# Nanobody variants against a DUF982 domain-containing protein

Target, a DUF982 domain-containing protein from Fererhizobium litorale: MVLKVWDSPVVFVDGKGIETITSTSSALRYLIENWAPDCGPLHLMAREVCMDVLEDLADREDARAAFVAAIEELGGTLMQ

Starting nanobody (VHH): EVQLVESGGGLVQAGGSLRLSCVASGINIENAILAWYRQPPGNERDWVATIFKGYTIYADSVKGRFTVSRDNAKNTLYLQMNSLEPEDTATYYCWDRKNKIWGQGTLVTVSS

The predicted pose of the binder on its target:
Amino acid sequence: MVLKVWDSPVVFVDGKGIETITSTSSALRYLIENWAPDCGPLHLMAREVCMDVLEDLADREDARAAFVAAIEELGGTLMQ
Amino acid sequence: EVQLVESGGGLVQAGGSLRLSCVASGINIENAILAWYRQPPGNERDWVATIFKGYTIYADSVKGRFTVSRDNAKNTLYLQMNSLEPEDTATYYCWDRKNKIWGQGTLVTVSS
């Protein structure tokens, strides 16, 4: 079981509505499912940090920070 | 107040090297997502590189030639530029993503 739950969730608006991501595993799934060829560098960085966290090679809160940056790059609107 | 100050720009011949510095105040760069951008004369600002913790990502045009690093004790971000080409001529800016703050820029001119 490798959820890597964060201290606080990331809540944001995307094209599908309001999204709530609470863990590194959920963040990685979101990034993979919302990948496109024109995704920017922060999307790639967030995926790499998330993968490292799930392998116990990085801090889960660093994955959260990288994910927030990737959401802003994708045009998502952060709510908290 | 967050402030970023770039330095180290100048005139260099093609094939040469240059190291840019970006001294930060008001933030701790150790945990920041920081980037280098450049604006060629008469053109838009282009992304060059991003650093966060031990992670670095580069634009394809600079991979293998440019290296971003930081010195946490000096709260300073660096850009080492090797094998410079005339197309690298631009004003180089450092940028803090969280606060959306730019430095004043430092001019790099690469002569052929």
């Amino acid at each position: 079981m490798v959820l890597k739950v964060w201290d606080s969730p990331v809540v944001f608006v995307d094209g599908k509505g309001i999204e709530t991501i609470t863990s590194t595993s959920s963040a990685l799934r979101y990034l993979i499912e919302n990948w496109a060829p024109d995704c920017g560098p922060l999307h790639l960085m967030a995926r790499e940090v998330c993968m490292d966290v799930l392998e116990d090679l990085a801090d889960r809160e660093d994955a959260r920070a990288a994910f927030v940056a990737a959401i802003e790059e994708l045009g998502g609107t952060l709510m908290q | 107040e967050v402030q970023l100050v770039e330095s180290g720009g100048g005139l260099v011949q093609a094939g040469g090297s240059l190291r840019l510095s970006c001294v930060a105040s008001g933030i701790n760069i150790e945990n920041a997502i920081l980037a280098w951008y450049r604006q060629p004369p008469g053109n838009e600002r282009d992304w060059v590189a991003t650093i966060f913790k031990g992670y670095t990502i580069y634009a394809d045009s600079v991979k293998g030639r440019f290296t971003v690093s930081r010195d946490n004790a000096k709260n300073t971000l660096y850009l080492q530029m090797n094998s410079l080409e005339p197309e690298d001529t631009a004003t180089y800016y450092c940028w803090d993503r969280k606060n959306k703050i730019w430095g004043q820029g430092t001019l790099v001119t690469v002569s052929s």

The site on the target was mostly helical. One stretch offered the nonpolar P41, L42, L44, M45 and V49 alongside the acidic E48 and D52, and another offered A65, A66 and A69 between the acidic D62 and E72. The starting binder met it mainly through CDR2 (T50, F52, K53, Y55 and I57), with framework W47 and CDR3 R97 at the interface too. Residues are numbered sequentially along each chain, not by an antibody scheme.

All structures and binding outcomes here were computed, and none was measured. Each variant was compared with the working design, the best one up to that point.

Variant 1. Changes: I57V and K100E; predicted classification: affinity-neutral. The shorter valine still lay against target P41 and M45 but no longer reached L44. In CDR3, K100 had only grazed target E72, and glutamate made no lasting contact. Both losses appeared tolerable, and the starting sequence remained the working design.

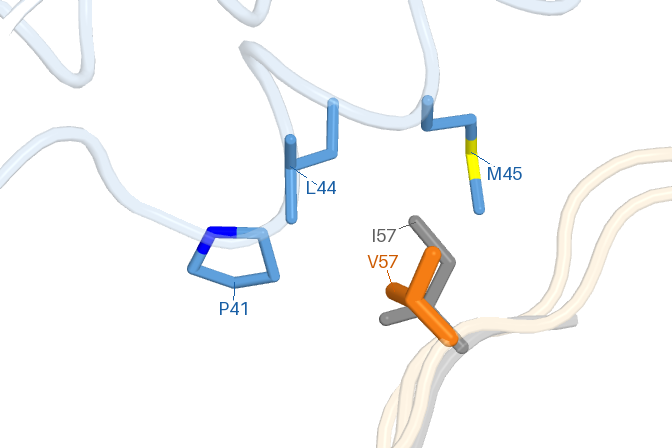
I57V beside target P41, L44 and M45, with the old side chain in gray, the new one in orange and target residues in blue. The close-ups each come from a single predicted structure, whose polar contacts are dashed; the text follows the consensus of the predictions, so the two can differ.

Variant 2. The T50D, K98A variant showed better predicted binding. Aspartate gave up threonine's packing on target M45 and only brushed P41 and L42, while CDR3 position 98 had no steady contact before or after. Binder I33 gained M45, and R97 lost target A69 and its salt bridge to E72. These contacts did not explain the gain, but both changes were carried forward.

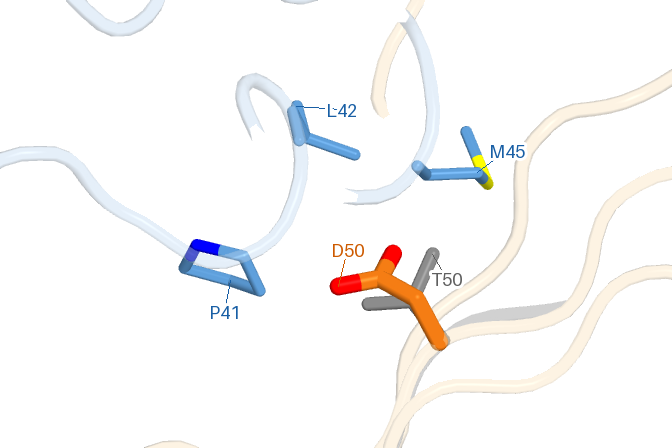
T50D with target P41, L42 and M45.

Variant 3. Y55H with R97N appeared beneficial to predicted binding. Histidine kept tyrosine's hydrogen bond to target D52 and its contacts with M45 and V49, while shedding the packing on E48 and D52. Asparagine only skimmed target L42, where arginine had rested, and A69; binder I33 left M45. Smaller side chains may have fitted more easily, though neither change was isolated. This became the working design.

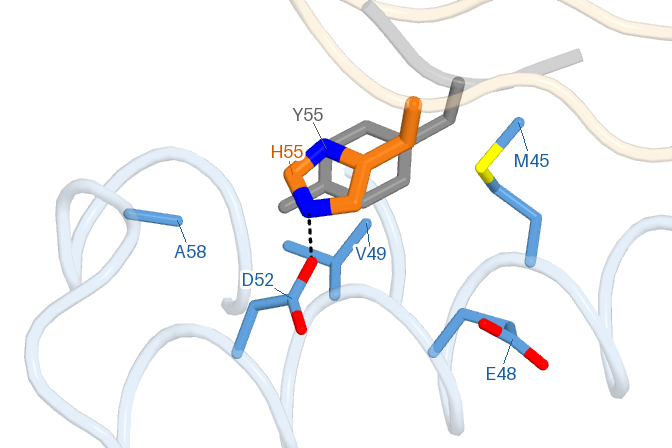
Y55H with target M45, E48, V49 and D52.

Variant 4. With D50E and I57Y, the binder's predicted affinity fell sharply. Glutamate pressed onto target P41 and M45, which aspartate had scarcely reached, and tyrosine kept only L44 of isoleucine's three partners. Binder H55 lost M45 as I33 gained it. A charge against nonpolar surface, an oversized ring or both could have been responsible. The pair was dropped.

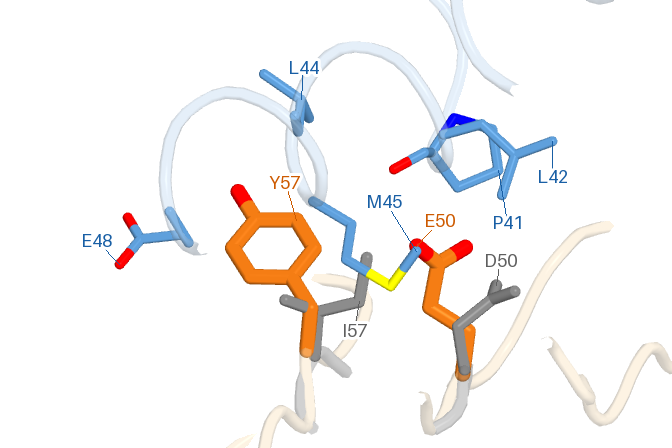
I57Y and D50E with target P41, L42, L44 and M45.

Variant 5. Carrying I51K and H55P, the binder was predicted to bind far worse than the working design. Lysine lost isoleucine's faint contact with target M45. Proline, which cannot donate a hydrogen bond, abandoned target D52, M45 and V49 and merely grazed E48. Binder F52 also lost A65, and new contacts from I33 to M45 and D50 to L42 did not compensate. Either change might also have strained CDR2, and neither was kept.

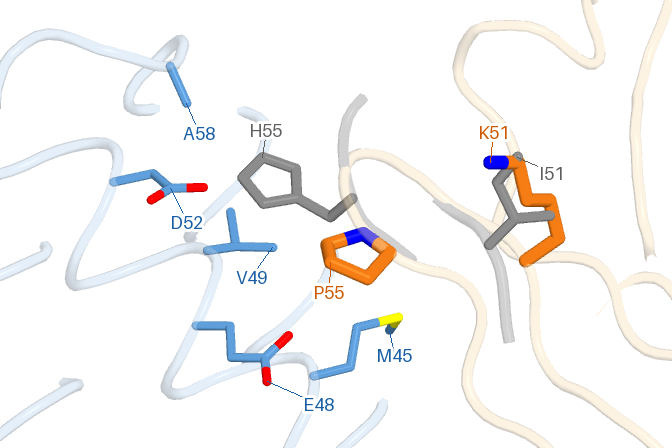
H55P and I51K with target M45, E48, V49 and D52.

Variant 6. Changes: D50S and I57R; predicted classification: affinity-reducing. Serine, like aspartate, made only glancing contacts. Arginine held target L44 and M45 and formed a salt bridge with E48, but lost P41, while binder H55 traded M45 for E48. An exposed ion pair may have been poor payment for lost nonpolar packing. The working design stood.

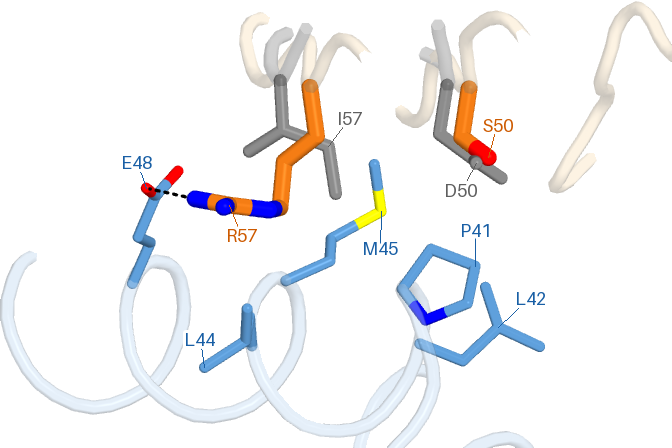
I57R and D50S with target P41, L44, M45 and E48.

Variant 7. The F52Y, H55S variant showed much poorer predicted binding. Tyrosine retained target M45, D62 and A66 but lost A65. Serine still hydrogen-bonded to target D52 but no longer covered M45 or V49, and binder I57 picked up E48. The extra hydroxyl at 52 or the missing bulk at 55 could each have hurt, and both were discarded.

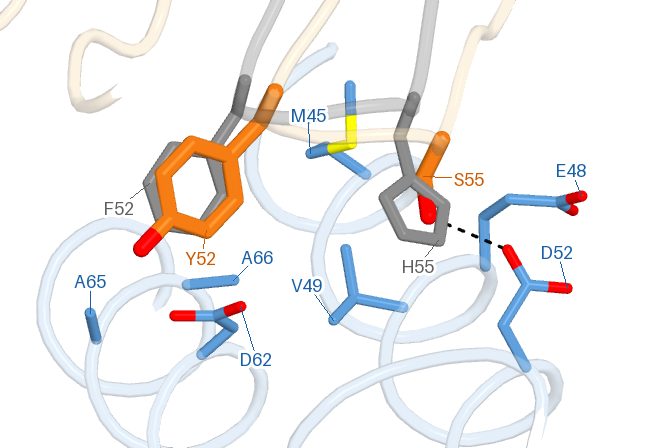
F52Y and H55S with target M45, V49, D52, D62, A65 and A66.

Variant 8. D50T appeared beneficial to binding in the prediction. The restored threonine packed against target M45, replacing aspartate's faint contacts with P41, L42 and M45. A small, neutral side chain with a methyl group probably suited this nonpolar patch better than a carboxylate. The reversion was adopted, and it suggested that K98A had driven the gain in variant 2.

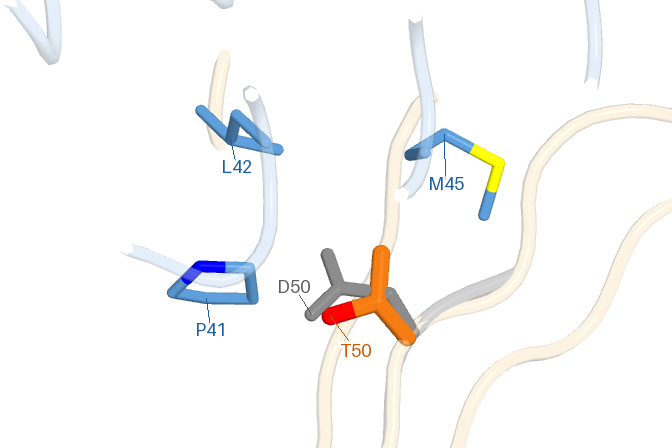
D50T with target P41, L42 and M45.

Variant 9. When I57P was introduced, predicted affinity fell. Proline stayed on target L44 and M45 but lost P41. Binder T50 and H55 both came off M45, although I33 gained it. The rigid residue may have shifted its neighbors away from the methionine, and I57 was retained.

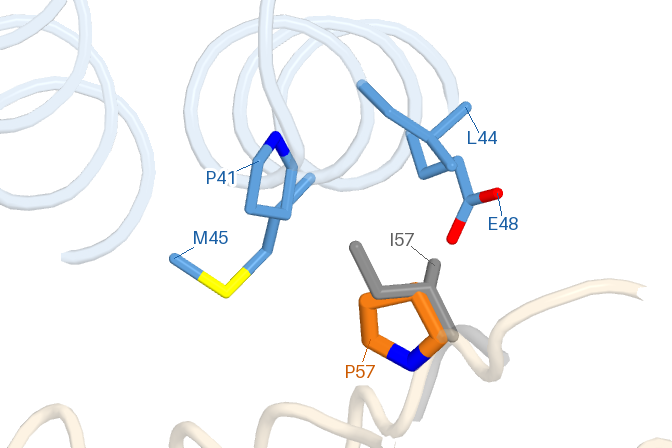
I57P with target P41, L44 and M45.

Variant 10. Carrying H55M, the binder was predicted to bind about as well as the working design. Methionine lost target D52, hydrogen bond included, but kept M45 and V49 and added E48. The hydrogen bond thus seemed dispensable when a flexible nonpolar side chain covered the patch. H55 stayed.

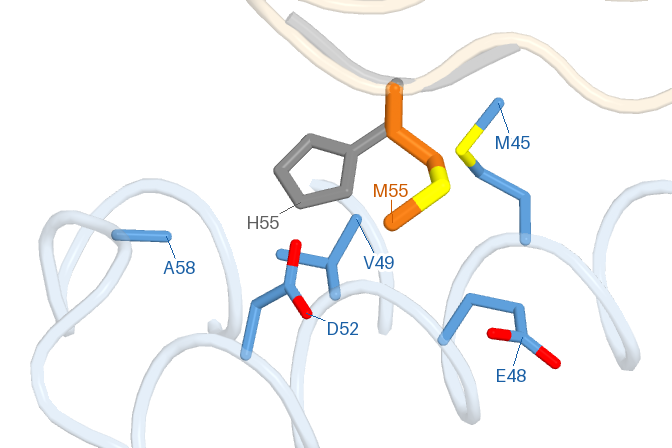
H55M with target M45, E48, V49 and D52.

Variant 11. Change: I57V alone; predicted classification: affinity-neutral. Valine kept target L44 and M45 and exchanged P41 for E48. As in variant 1, a slightly smaller branched side chain seemed adequate, so contact with P41 was not essential in itself. The working design kept I57.

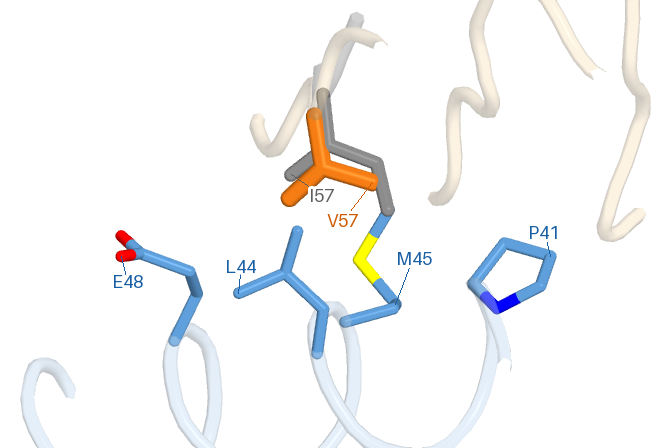
I57V with target P41, L44, M45 and E48.

Variant 12. The K53Y variant showed far poorer predicted binding. Tyrosine still lay against target D62 but could not replace lysine's salt bridge to it. With no other contact changed, the lost charge pairing was the likeliest cause. K53 was retained.

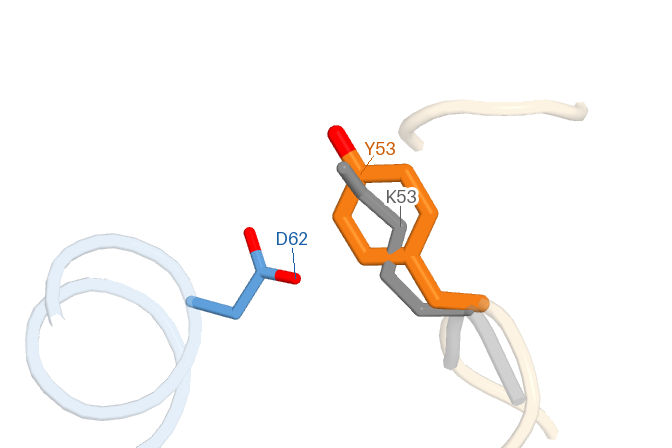
K53Y with target D62.

Variant 13. H55Y with I57V appeared detrimental to predicted binding. Tyrosine kept all of histidine's contacts, including the hydrogen bond to target D52, and added E48. Valine matched isoleucine's contacts, but binder F52 lost target A65. Since I57V alone had been neutral, the larger ring at 55 was the probable cause, perhaps by nudging F52. Neither change was kept.

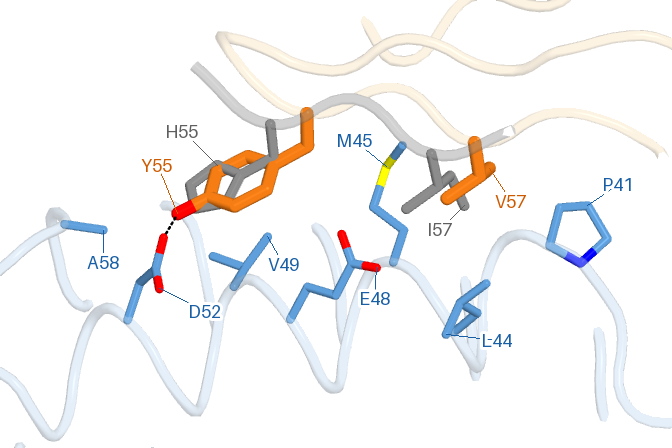
H55Y and I57V with target P41, L44, M45, E48, V49 and D52.

Variant 14. With N99R, predicted affinity held roughly steady. Neither side chain at this CDR3 position made lasting contact with the target, so the added positive charge apparently found no acidic partner. The change was not adopted.

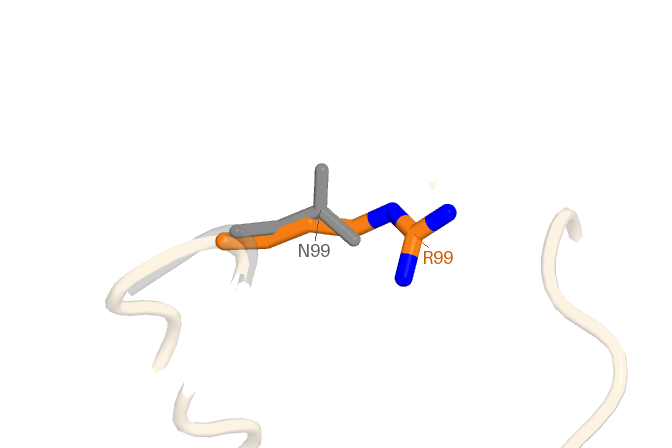
N99R, with no target residue close enough to be drawn.

Variant 15. Carrying K53R and N97Y, the binder was predicted to bind worse than the working design. Arginine preserved the packing and salt bridge with target D62. Tyrosine settled on target L42, whereas asparagine had lightly touched L42 and A69. The contacts did not account for the decline or show which change caused it, and both were dropped.

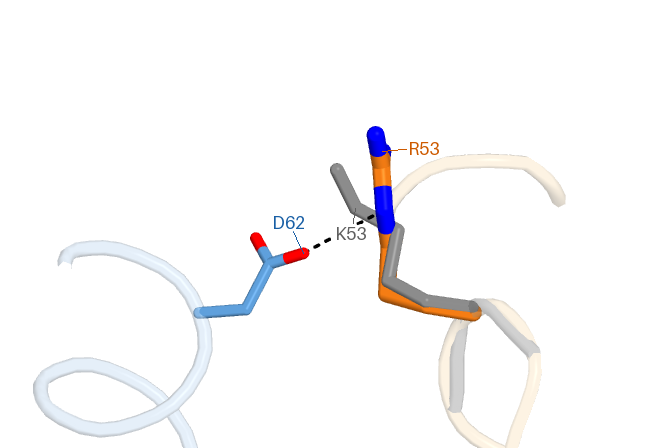
K53R with target D62.

Variant 16. Change: F52K; predicted classification: strongly affinity-reducing. Lysine kept target M45 and formed a salt bridge with D62, but lost the ring's packing on D62, A65 and A66. The small alanines probably left a flat surface better suited to phenylalanine, and binder K53 already supplied a partner for D62. F52 was retained.

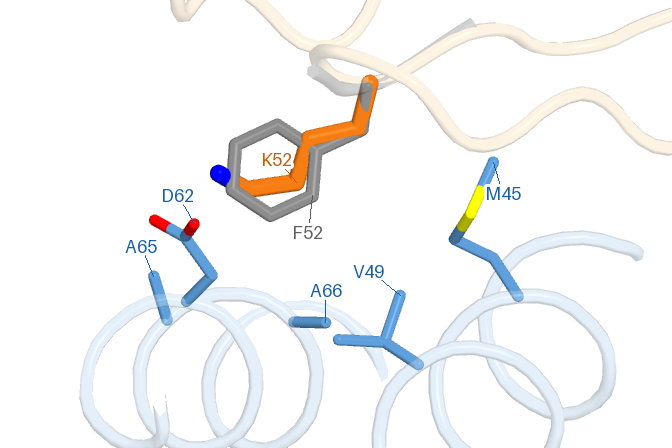
F52K with target M45, D62, A65 and A66.

The best design overall was variant 8, which differed from the start by Y55H, R97N and K98A. It was predicted to bind far better than the starting nanobody, and its interface was modelled with confidence.

Final sequence: EVQLVESGGGLVQAGGSLRLSCVASGINIENAILAWYRQPPGNERDWVATIFKGHTIYADSVKGRFTVSRDNAKNTLYLQMNSLEPEDTATYYCWDNANKIWGQGTLVTVSS

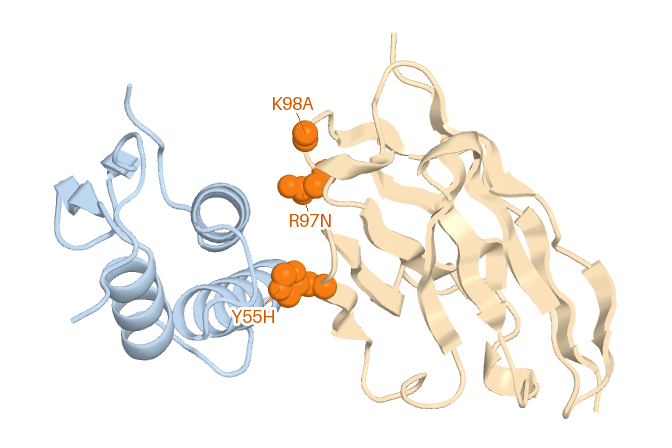
The final complex, with the target in pale blue, the binder in pale orange and side chains that differ from the start as orange spheres.

For this target, the predictions favored a compact CDR2 surface built around target M45, which binder T50, F52, H55 and I57 all touched. They favored neutral threonine over aspartate at 50, phenylalanine at 52 spanning target M45, A65 and A66, and lysine at 53 paired with target D62. Position 55 did best with histidine or methionine covering target M45 and V49, and position 57 with isoleucine or valine by target L44 and M45. Binder W47 on target P41 and a salt bridge from K100 to target E72 completed the final interface, though their worth there was untested. N97 and A98 arrived in improved variants, but neither was tried alone.

The predictions argued against removing the charge at 53, replacing the ring at 52 with lysine, and placing proline at 57 or, probably, tyrosine at 55. Tyrosine or arginine at 57, tyrosine at 52, and proline or serine at 55 fared poorly, though only in paired changes. Despite the site's acidic residues, new salt bridges that came at the cost of nonpolar packing were not favored.